The target is a DUF424 family protein from a Candidatus Woesearchaeota archaeon.

Target sequence: MIVKEHRHPDGKIVLAVCDSDLVGKKFEEGDKQLNLASSFYKGSEQEDLTVGDMMRNSDSVSIVGPKAIQLGLNEGIIEQESILTIAGIPYATTPLEKDI

Starting minibinder sequence: QKENRKIYVLSLSGKRFKFIVDEENEPEQKYVKELIKVVEEKKKKKNFRKAISKFVNQILVQSDDVNESFLILMIYILSLNQ

Backbone model:
């Protein structure tokens, strides 16, 4: 999966996660668009276990693609009801609650 | 000499966030104004987090004109409060 950490000056992390085969593509459905060519998703390849750890350490995540969504479900970061779809592409964006 | 810039301030959870936007960057100004409006209207409601998430998801699929910096800030605000 392609992941990119976006750090805010206060130390909080926004994580972009996208299936590697979707990064750089643009999808349209009706009057809506999903632009995965954006630099927001232009990160580096990471293994699933590493991505899972990065998700749990982030403060918010934006997750795109069937593989990335499945990982988010398996890690308990997102719930099925939070998943949206455009042009057959599942995506979800959610904050994480920190127990500390 | 000096660039014309607009400063927008958002107060949320006892924190102040400054958005510094070039006046000639009309798309970013529009989205910053809309974000602030949604936050101010919803910050007193029980489902603030859900309402902001709905706005974020709409912007994510609405236009390819959204700047990376605005996407980051918009999603960062989800991590604040509640």
């Amino acid at each position: 999966m392609i992941v990119k950490e976006h750090r805010h000056p206060d130390g909080k992390i926004v994580l972009a996660v996208c299936d590697s085969d979707l990064v750089g593509k643009k999808f349209e459905e009706g009057d809506k668009q999903l632009n995965l060519a954006s630099s927001f998703y232009k990160g580096s390849e990471q293994e699933d276990l590493t991505v899972g750890d990065m998700m749990r350490n982030s403060d918010s995540v934006s997750i795109v693609g069937p593989k990335a969504i499945q990982l988010g479900l398996n890690e308990g970061i997102i719930e099925q009801e939070s998943i949206l779809t455009i042009a057959g592409i599942p995506y979800a964006t959610t904050p994480l609650e920190k127990d500390i | 000499q000096k660039e014309n810039r607009k400063i927008y301030v958002l107060s949320l959870s006892g924190k102040r966030f400054k958005f510094i936007v070039d006046e000639e960057n009309e798309p970013e100004q529009k989205y910053v104004k809309e974000l602030i409006k949604v936050v101010e209207e919803k910050k007193k409601k029980k489902n603030f987090r859900k309402a902001i998430s709905k706005f974020v998801n709409q912007i994510l699929v609405q236009s390819d004109d959204v700047n990376e910096s605005f996407l980051i800030l918009m999603i960062y605000i989800l991590s604040l409060n509640q």

All structures and binding outcomes here are predictions drawn from computed models of the binder with its target, not measurements.

V61S is predicted to be a large loss for binding. Val61, in the binder's second helix, rests against target Lys32, Ile86 and Tyr91 and shares a backbone hydrogen bond with target Gln33. The serine mutant cannot be placed reliably on the target, so its contacts are unknown, but a small polar side chain probably covers this largely nonpolar patch poorly.

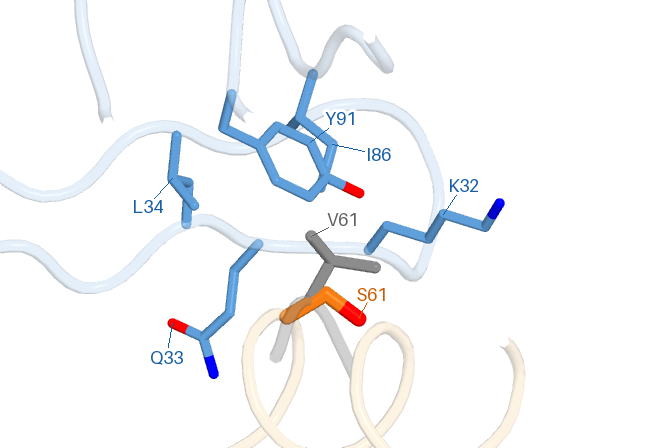
V61S is shown with the old side chain in gray, the new one in orange, and target Lys32, Gln33, Leu34, Ile86 and Tyr91 in blue. Each close-up shows one of several predicted models, with close polar atoms joined by dashes; the text counts only contacts that most of the models share.

Carrying Q62M, the modeled complex appears less stable than that of the starting design, still the best so far. Binder Gln62 lies in the loop after the second helix and only grazes target Gln33. The methionine mutant has no dependable binding geometry, and so faint an original contact does not explain the loss.

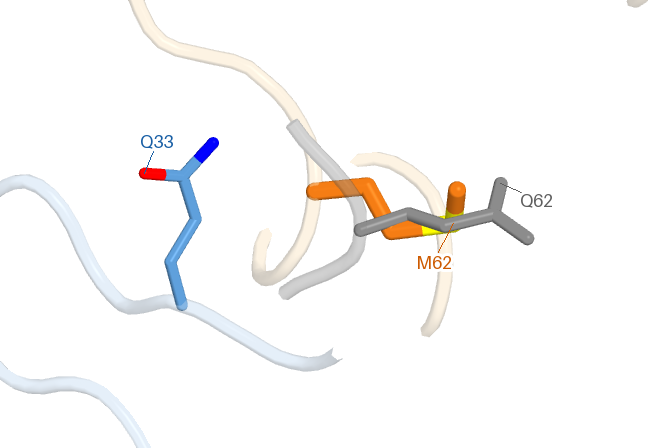
Q62M is shown beside target Gln33.

The L71K mutant's affinity is estimated to be lower than that of the starting design. Leu71, in the binder's third helix, lies against target Phe40. With lysine, the model leaves the binder's placement uncertain. A likely reason is that a charged, flexible side chain replaces leucine poorly as a hydrophobic partner for the ring.

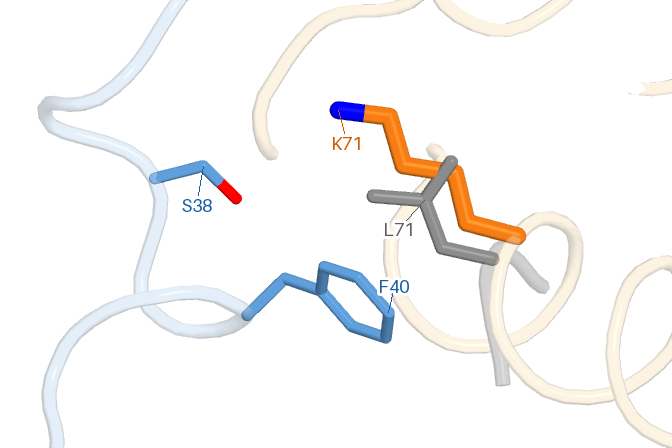
L71K is shown with target Ser38 and Phe40.

Set against the starting design, the I75F mutant is predicted to bind tighter, and it becomes the best design so far. Ile75, in the binder's third helix, touches target Val14, Phe40 and Thr93, with a backbone hydrogen bond to target Ser60. Phenylalanine keeps all of these and also reaches the target's Val61 and Ser62, suggesting that the ring fills spare room over the target's strands. Elsewhere, binder Asp65 gains a salt bridge with target Lys26 and binder Leu78 meets target Ser60, while binder Glu68 loses its hydrogen bond to target Ser39.

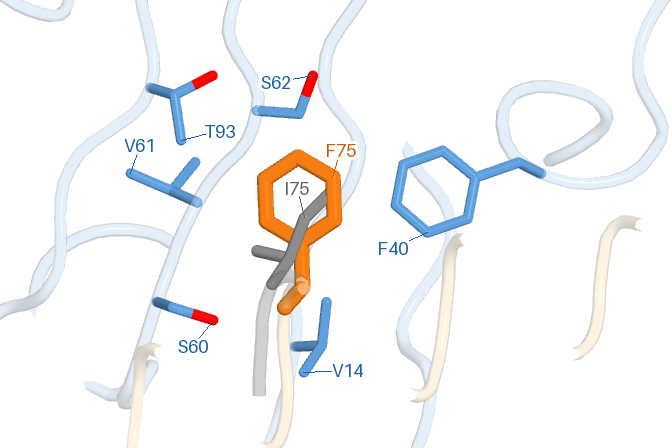
I75F is shown among target Val14, Phe40, Ser60, Val61, Ser62 and Thr93.

For the Q62N mutant, computed binding is weaker than that of the best design so far. Asparagine keeps the amide of this binder loop residue on a shorter stem, and brushes target Lys32 as well as Gln33. Binder Glu68 regains its hydrogen bond to target Ser39. Neither change accounts for the decline.

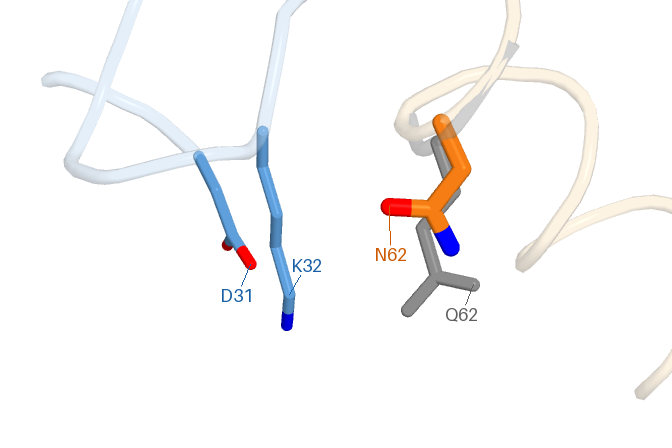
Q62N is shown near target Asp31 and Lys32.

The predicted affinity conferred by L80P trails that of the best design so far. Leu80, near the end of the binder's third helix, has only a glancing contact with target Lys12. The proline mutant forms a backbone hydrogen bond to that lysine and touches target Asp59 and Leu96. However, binder Arg49 loses a salt bridge with target Glu97, and binder Phe75 parts from target Val61. Proline lacks the amide hydrogen that helices rely on, so it may shift the helix at a cost that outweighs its new contacts.

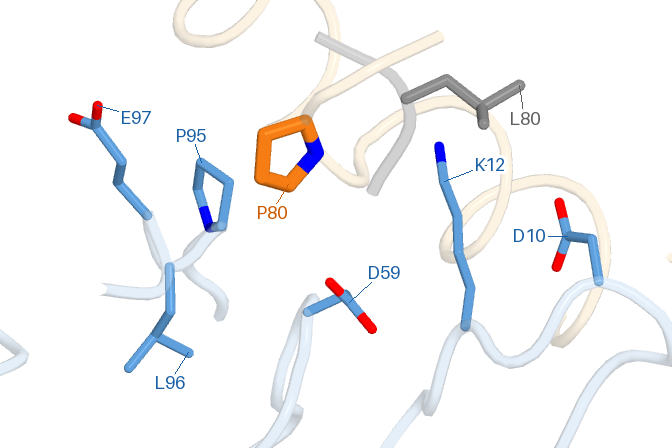
L80P is shown with target Asp10, Lys12, Asp59, Pro95, Leu96 and Glu97.

S63K is a large predicted gain for binding and is carried forward with I75F. In the binder's loop, Ser63 makes a backbone hydrogen bond to target Gln33, whereas lysine merely skims target Asp31 and Gln33. The direct contacts therefore do not explain the gain. One possibility is that a positive charge suits the acidic neighborhood of target Glu28 and Asp31.

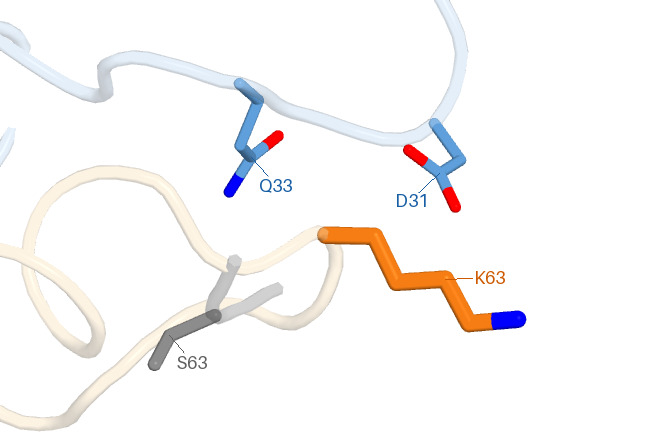
S63K is shown near target Asp31 and Gln33, with the old binder laid onto the new pose.

With Q62T, the modeled complex appears less stable than that of the best design so far. Threonine, like glutamine, hardly reaches target Gln33, but its loop neighbors change partners. Binder Lys63 gains contacts with target Gly30, Asp31 and Lys32, while binder Asp65 loses its salt bridge with target Lys26 and its hydrogen bonds to target Gln33 and Asn35. Binder position 62 may matter through the shape it gives the loop.

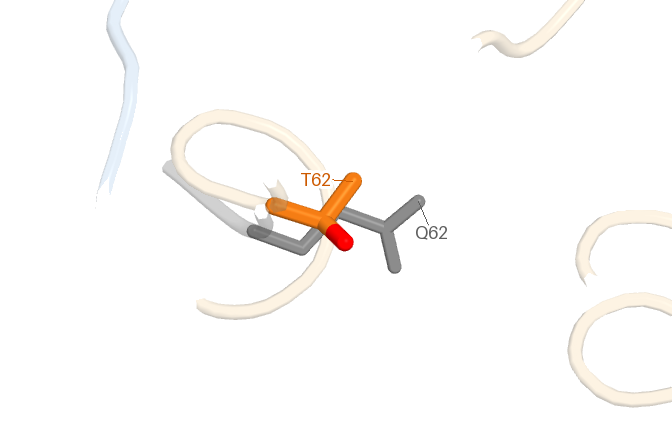
Q62T is shown with no target residue close enough to be drawn.

The affinity of V61S, now made alongside I75F+S63K, is estimated to be lower than that of the best design so far. Serine keeps the contact with target Lys32 and the backbone hydrogen bond with target Gln33, but gives up valine's packing against target Ile86 and Tyr91. New hydrogen bonds from the adjoining binder loop apparently do not compensate, which points to hydrophobic contact as the valine's main contribution.

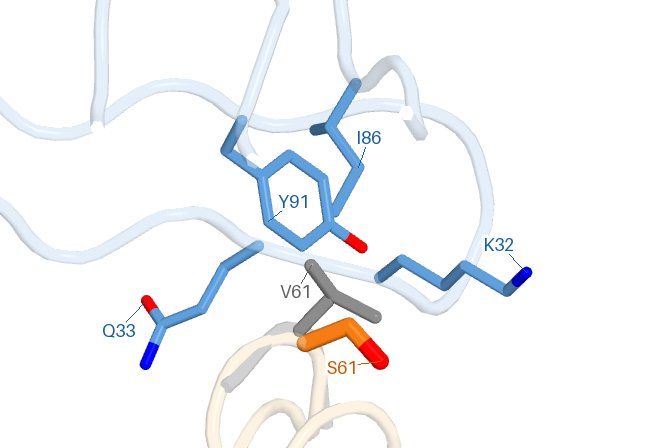
V61S is shown with target Lys32, Gln33, Ile86 and Tyr91.

Compared with the best design so far, the S53I mutant is expected to bind tighter, and the edit is kept. Ser53, in the binder's second helix, scarcely meets target Thr93. Isoleucine settles against target Pro95, whose ring offers a nonpolar surface. This better chemical match plausibly supplies the gain, even though binder Leu78 loses contact with target Ser60.

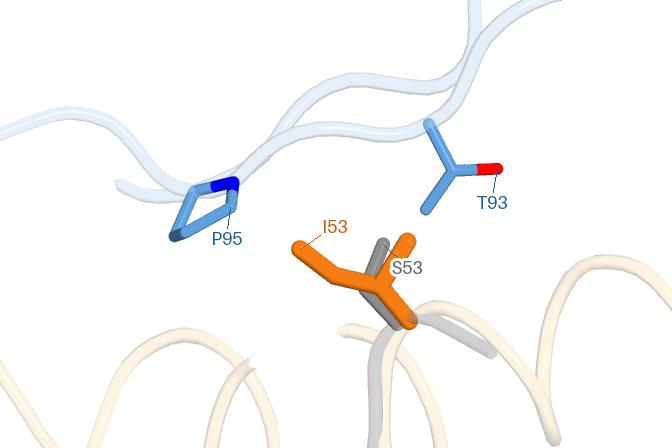
S53I is shown beside target Thr93 and Pro95.

For the I72V mutant, predicted binding is on par with that of the best design so far. Both side chains, in the binder's third helix, lie against target His6 and Phe40, and in the mutant binder Glu68 also touches that histidine. Isoleucine's extra carbon seems dispensable, but removing it brings no clear benefit, so Ile72 stays.

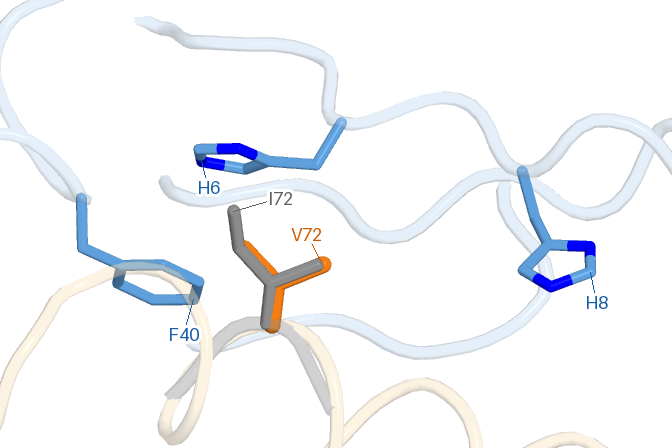
I72V is shown with target His6, His8 and Phe40.

The computed affinity conferred by N57I falls far behind that of the best design so far. Asn57, in the binder's second helix, fits against target Leu84 and Tyr91 and hydrogen-bonds to target Thr93. Isoleucine still touches Leu84 and Thr93, but loses both the hydrogen bond and the tyrosine contact. Binder Val56 also separates from target Thr93. The amide probably helps position this helix in a way that a branched hydrocarbon cannot.

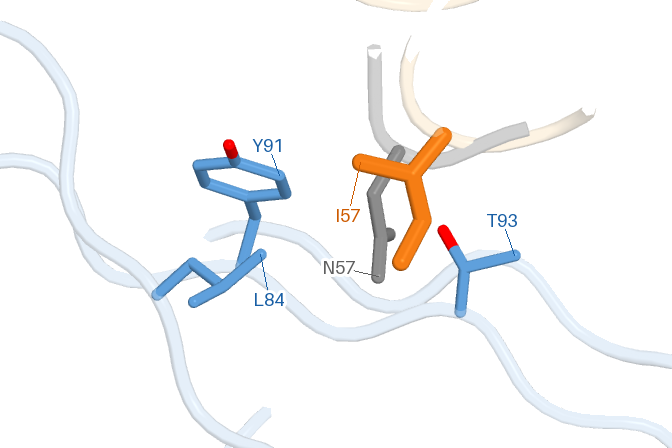
N57I is shown with target Leu84, Tyr91 and Thr93.

S79A is predicted to be binding-neutral and is not carried forward. Serine and alanine, late in the binder's third helix, both sit against target Asp59, and in the mutant binder Lys63 adds a contact with target Asp31. The serine hydroxyl appears to contribute little.

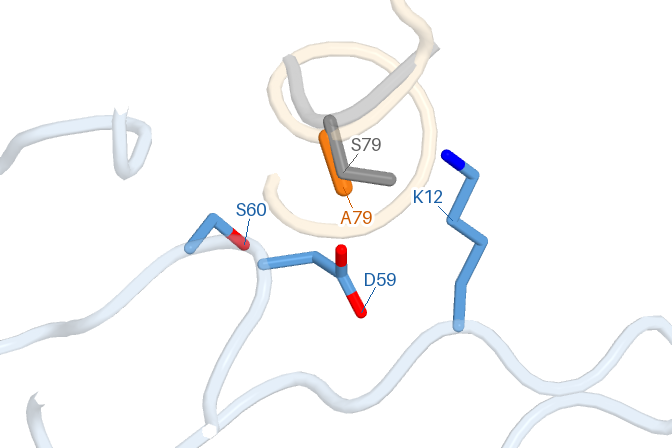
S79A is shown near target Lys12, Asp59 and Ser60.

Carrying E68Y, the modeled complex appears much less stable than that of the best design so far. Glu68, in the binder's third helix, forms a salt bridge with target Lys4 and a hydrogen bond to target Ser39, while resting on Ser39 and Phe40. Tyrosine keeps that packing and adds target His6, but makes neither polar interaction. Binder Asp65 also loses its links to target Lys26 and Gln33, although binder Lys63 gains a salt bridge with target Glu28. Extra aromatic surface seems a poor exchange for a well-paired carboxylate.

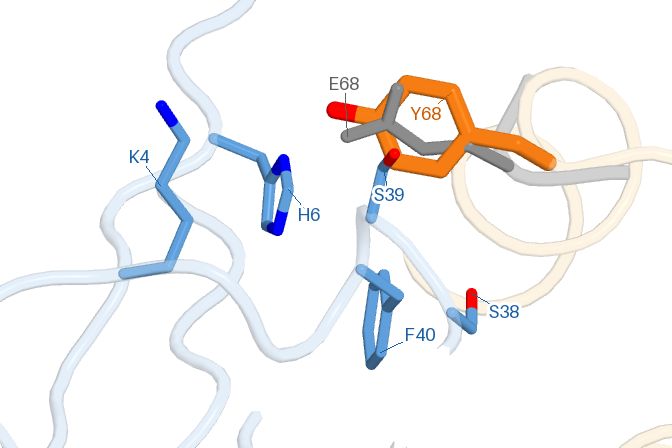
E68Y is shown among target Lys4, His6, Ser38, Ser39 and Phe40.

The Y31F mutant's affinity is estimated to be lower than that of the best design so far. Position 31 is in the binder's first helix, and neither ring makes a lasting contact with the target, so the interface offers no explanation. The lost hydroxyl might help support the binder's own fold.

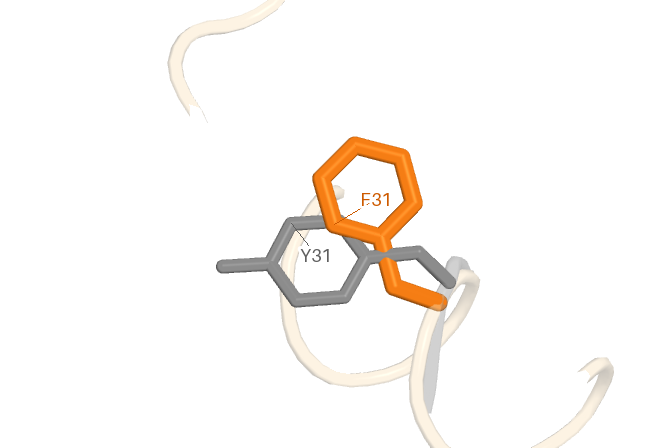
Y31F is shown with no target residue near enough to be drawn.

The Y76V mutant and the best design so far are predicted to bind about equally, so tyrosine stays. Tyr76, in the binder's third helix, lies along target His8, Asp10 and Lys12 and hydrogen-bonds to the aspartate. Valine retains only the histidine and lysine contacts. Binder Lys15 now presses against target Asp10 and binder Phe17 against target His8, which may make up for the missing ring.

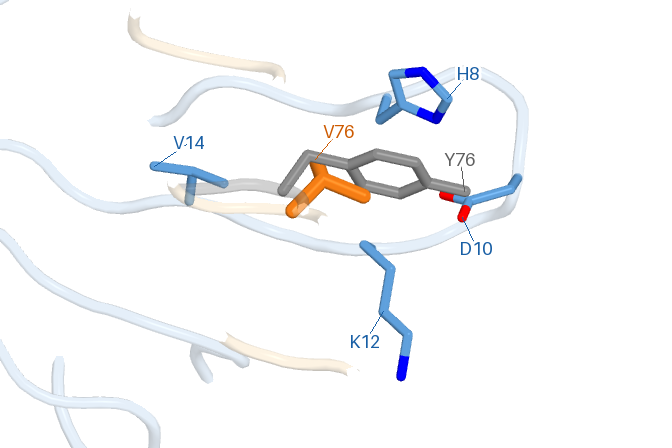
Y76V is shown with target His8, Asp10, Lys12 and Val14.

The best design overall carries S53I+S63K+I75F. Its interface is modeled with confidence, and it is predicted to bind far better than the starting design.

Final sequence: QKENRKIYVLSLSGKRFKFIVDEENEPEQKYVKELIKVVEEKKKKKNFRKAIIKFVNQILVQKDDVNESFLILMFYILSLNQ

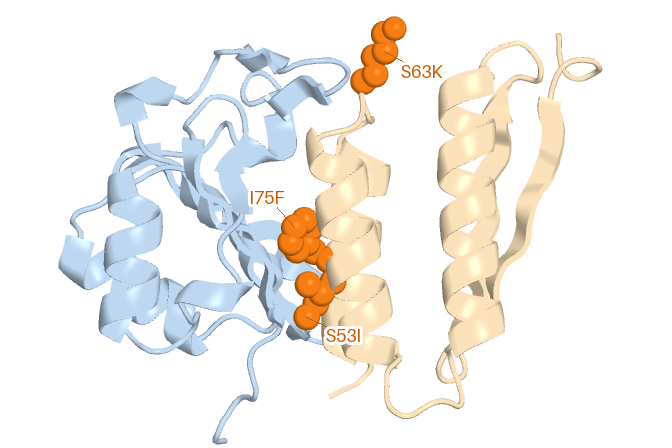
The whole final complex is shown with the target in pale blue, the binder in pale orange, and the side chains changed by S53I+S63K+I75F as orange spheres.

The predictions favor a binder whose second and third helices cover the target's nonpolar patches with hydrophobic side chains. In the third helix, that means leucine at 71 and isoleucine or valine at 72 against target Phe40, with phenylalanine at 75 reaching across target Val14, Val61 and Thr93. In the second, it means isoleucine at 53 on target Pro95 and valine at 61 on target Ile86 and Tyr91.

Around this core, the models favor matched polar groups: binder Asn57 with target Thr93, binder Glu68 with target Lys4 and Ser39, and probably binder Asp65 with target Lys26, although no edit tests that residue directly. In the binder's loop they prefer lysine to serine at 63, and glutamine to methionine, asparagine or threonine at 62. Binder positions 76 and 79 tolerate smaller side chains. The predictions argue against serine at binder position 61, lysine at 71, proline at 80 and phenylalanine at 31, and against trading the polar interactions at 57 or 68 for hydrophobic bulk.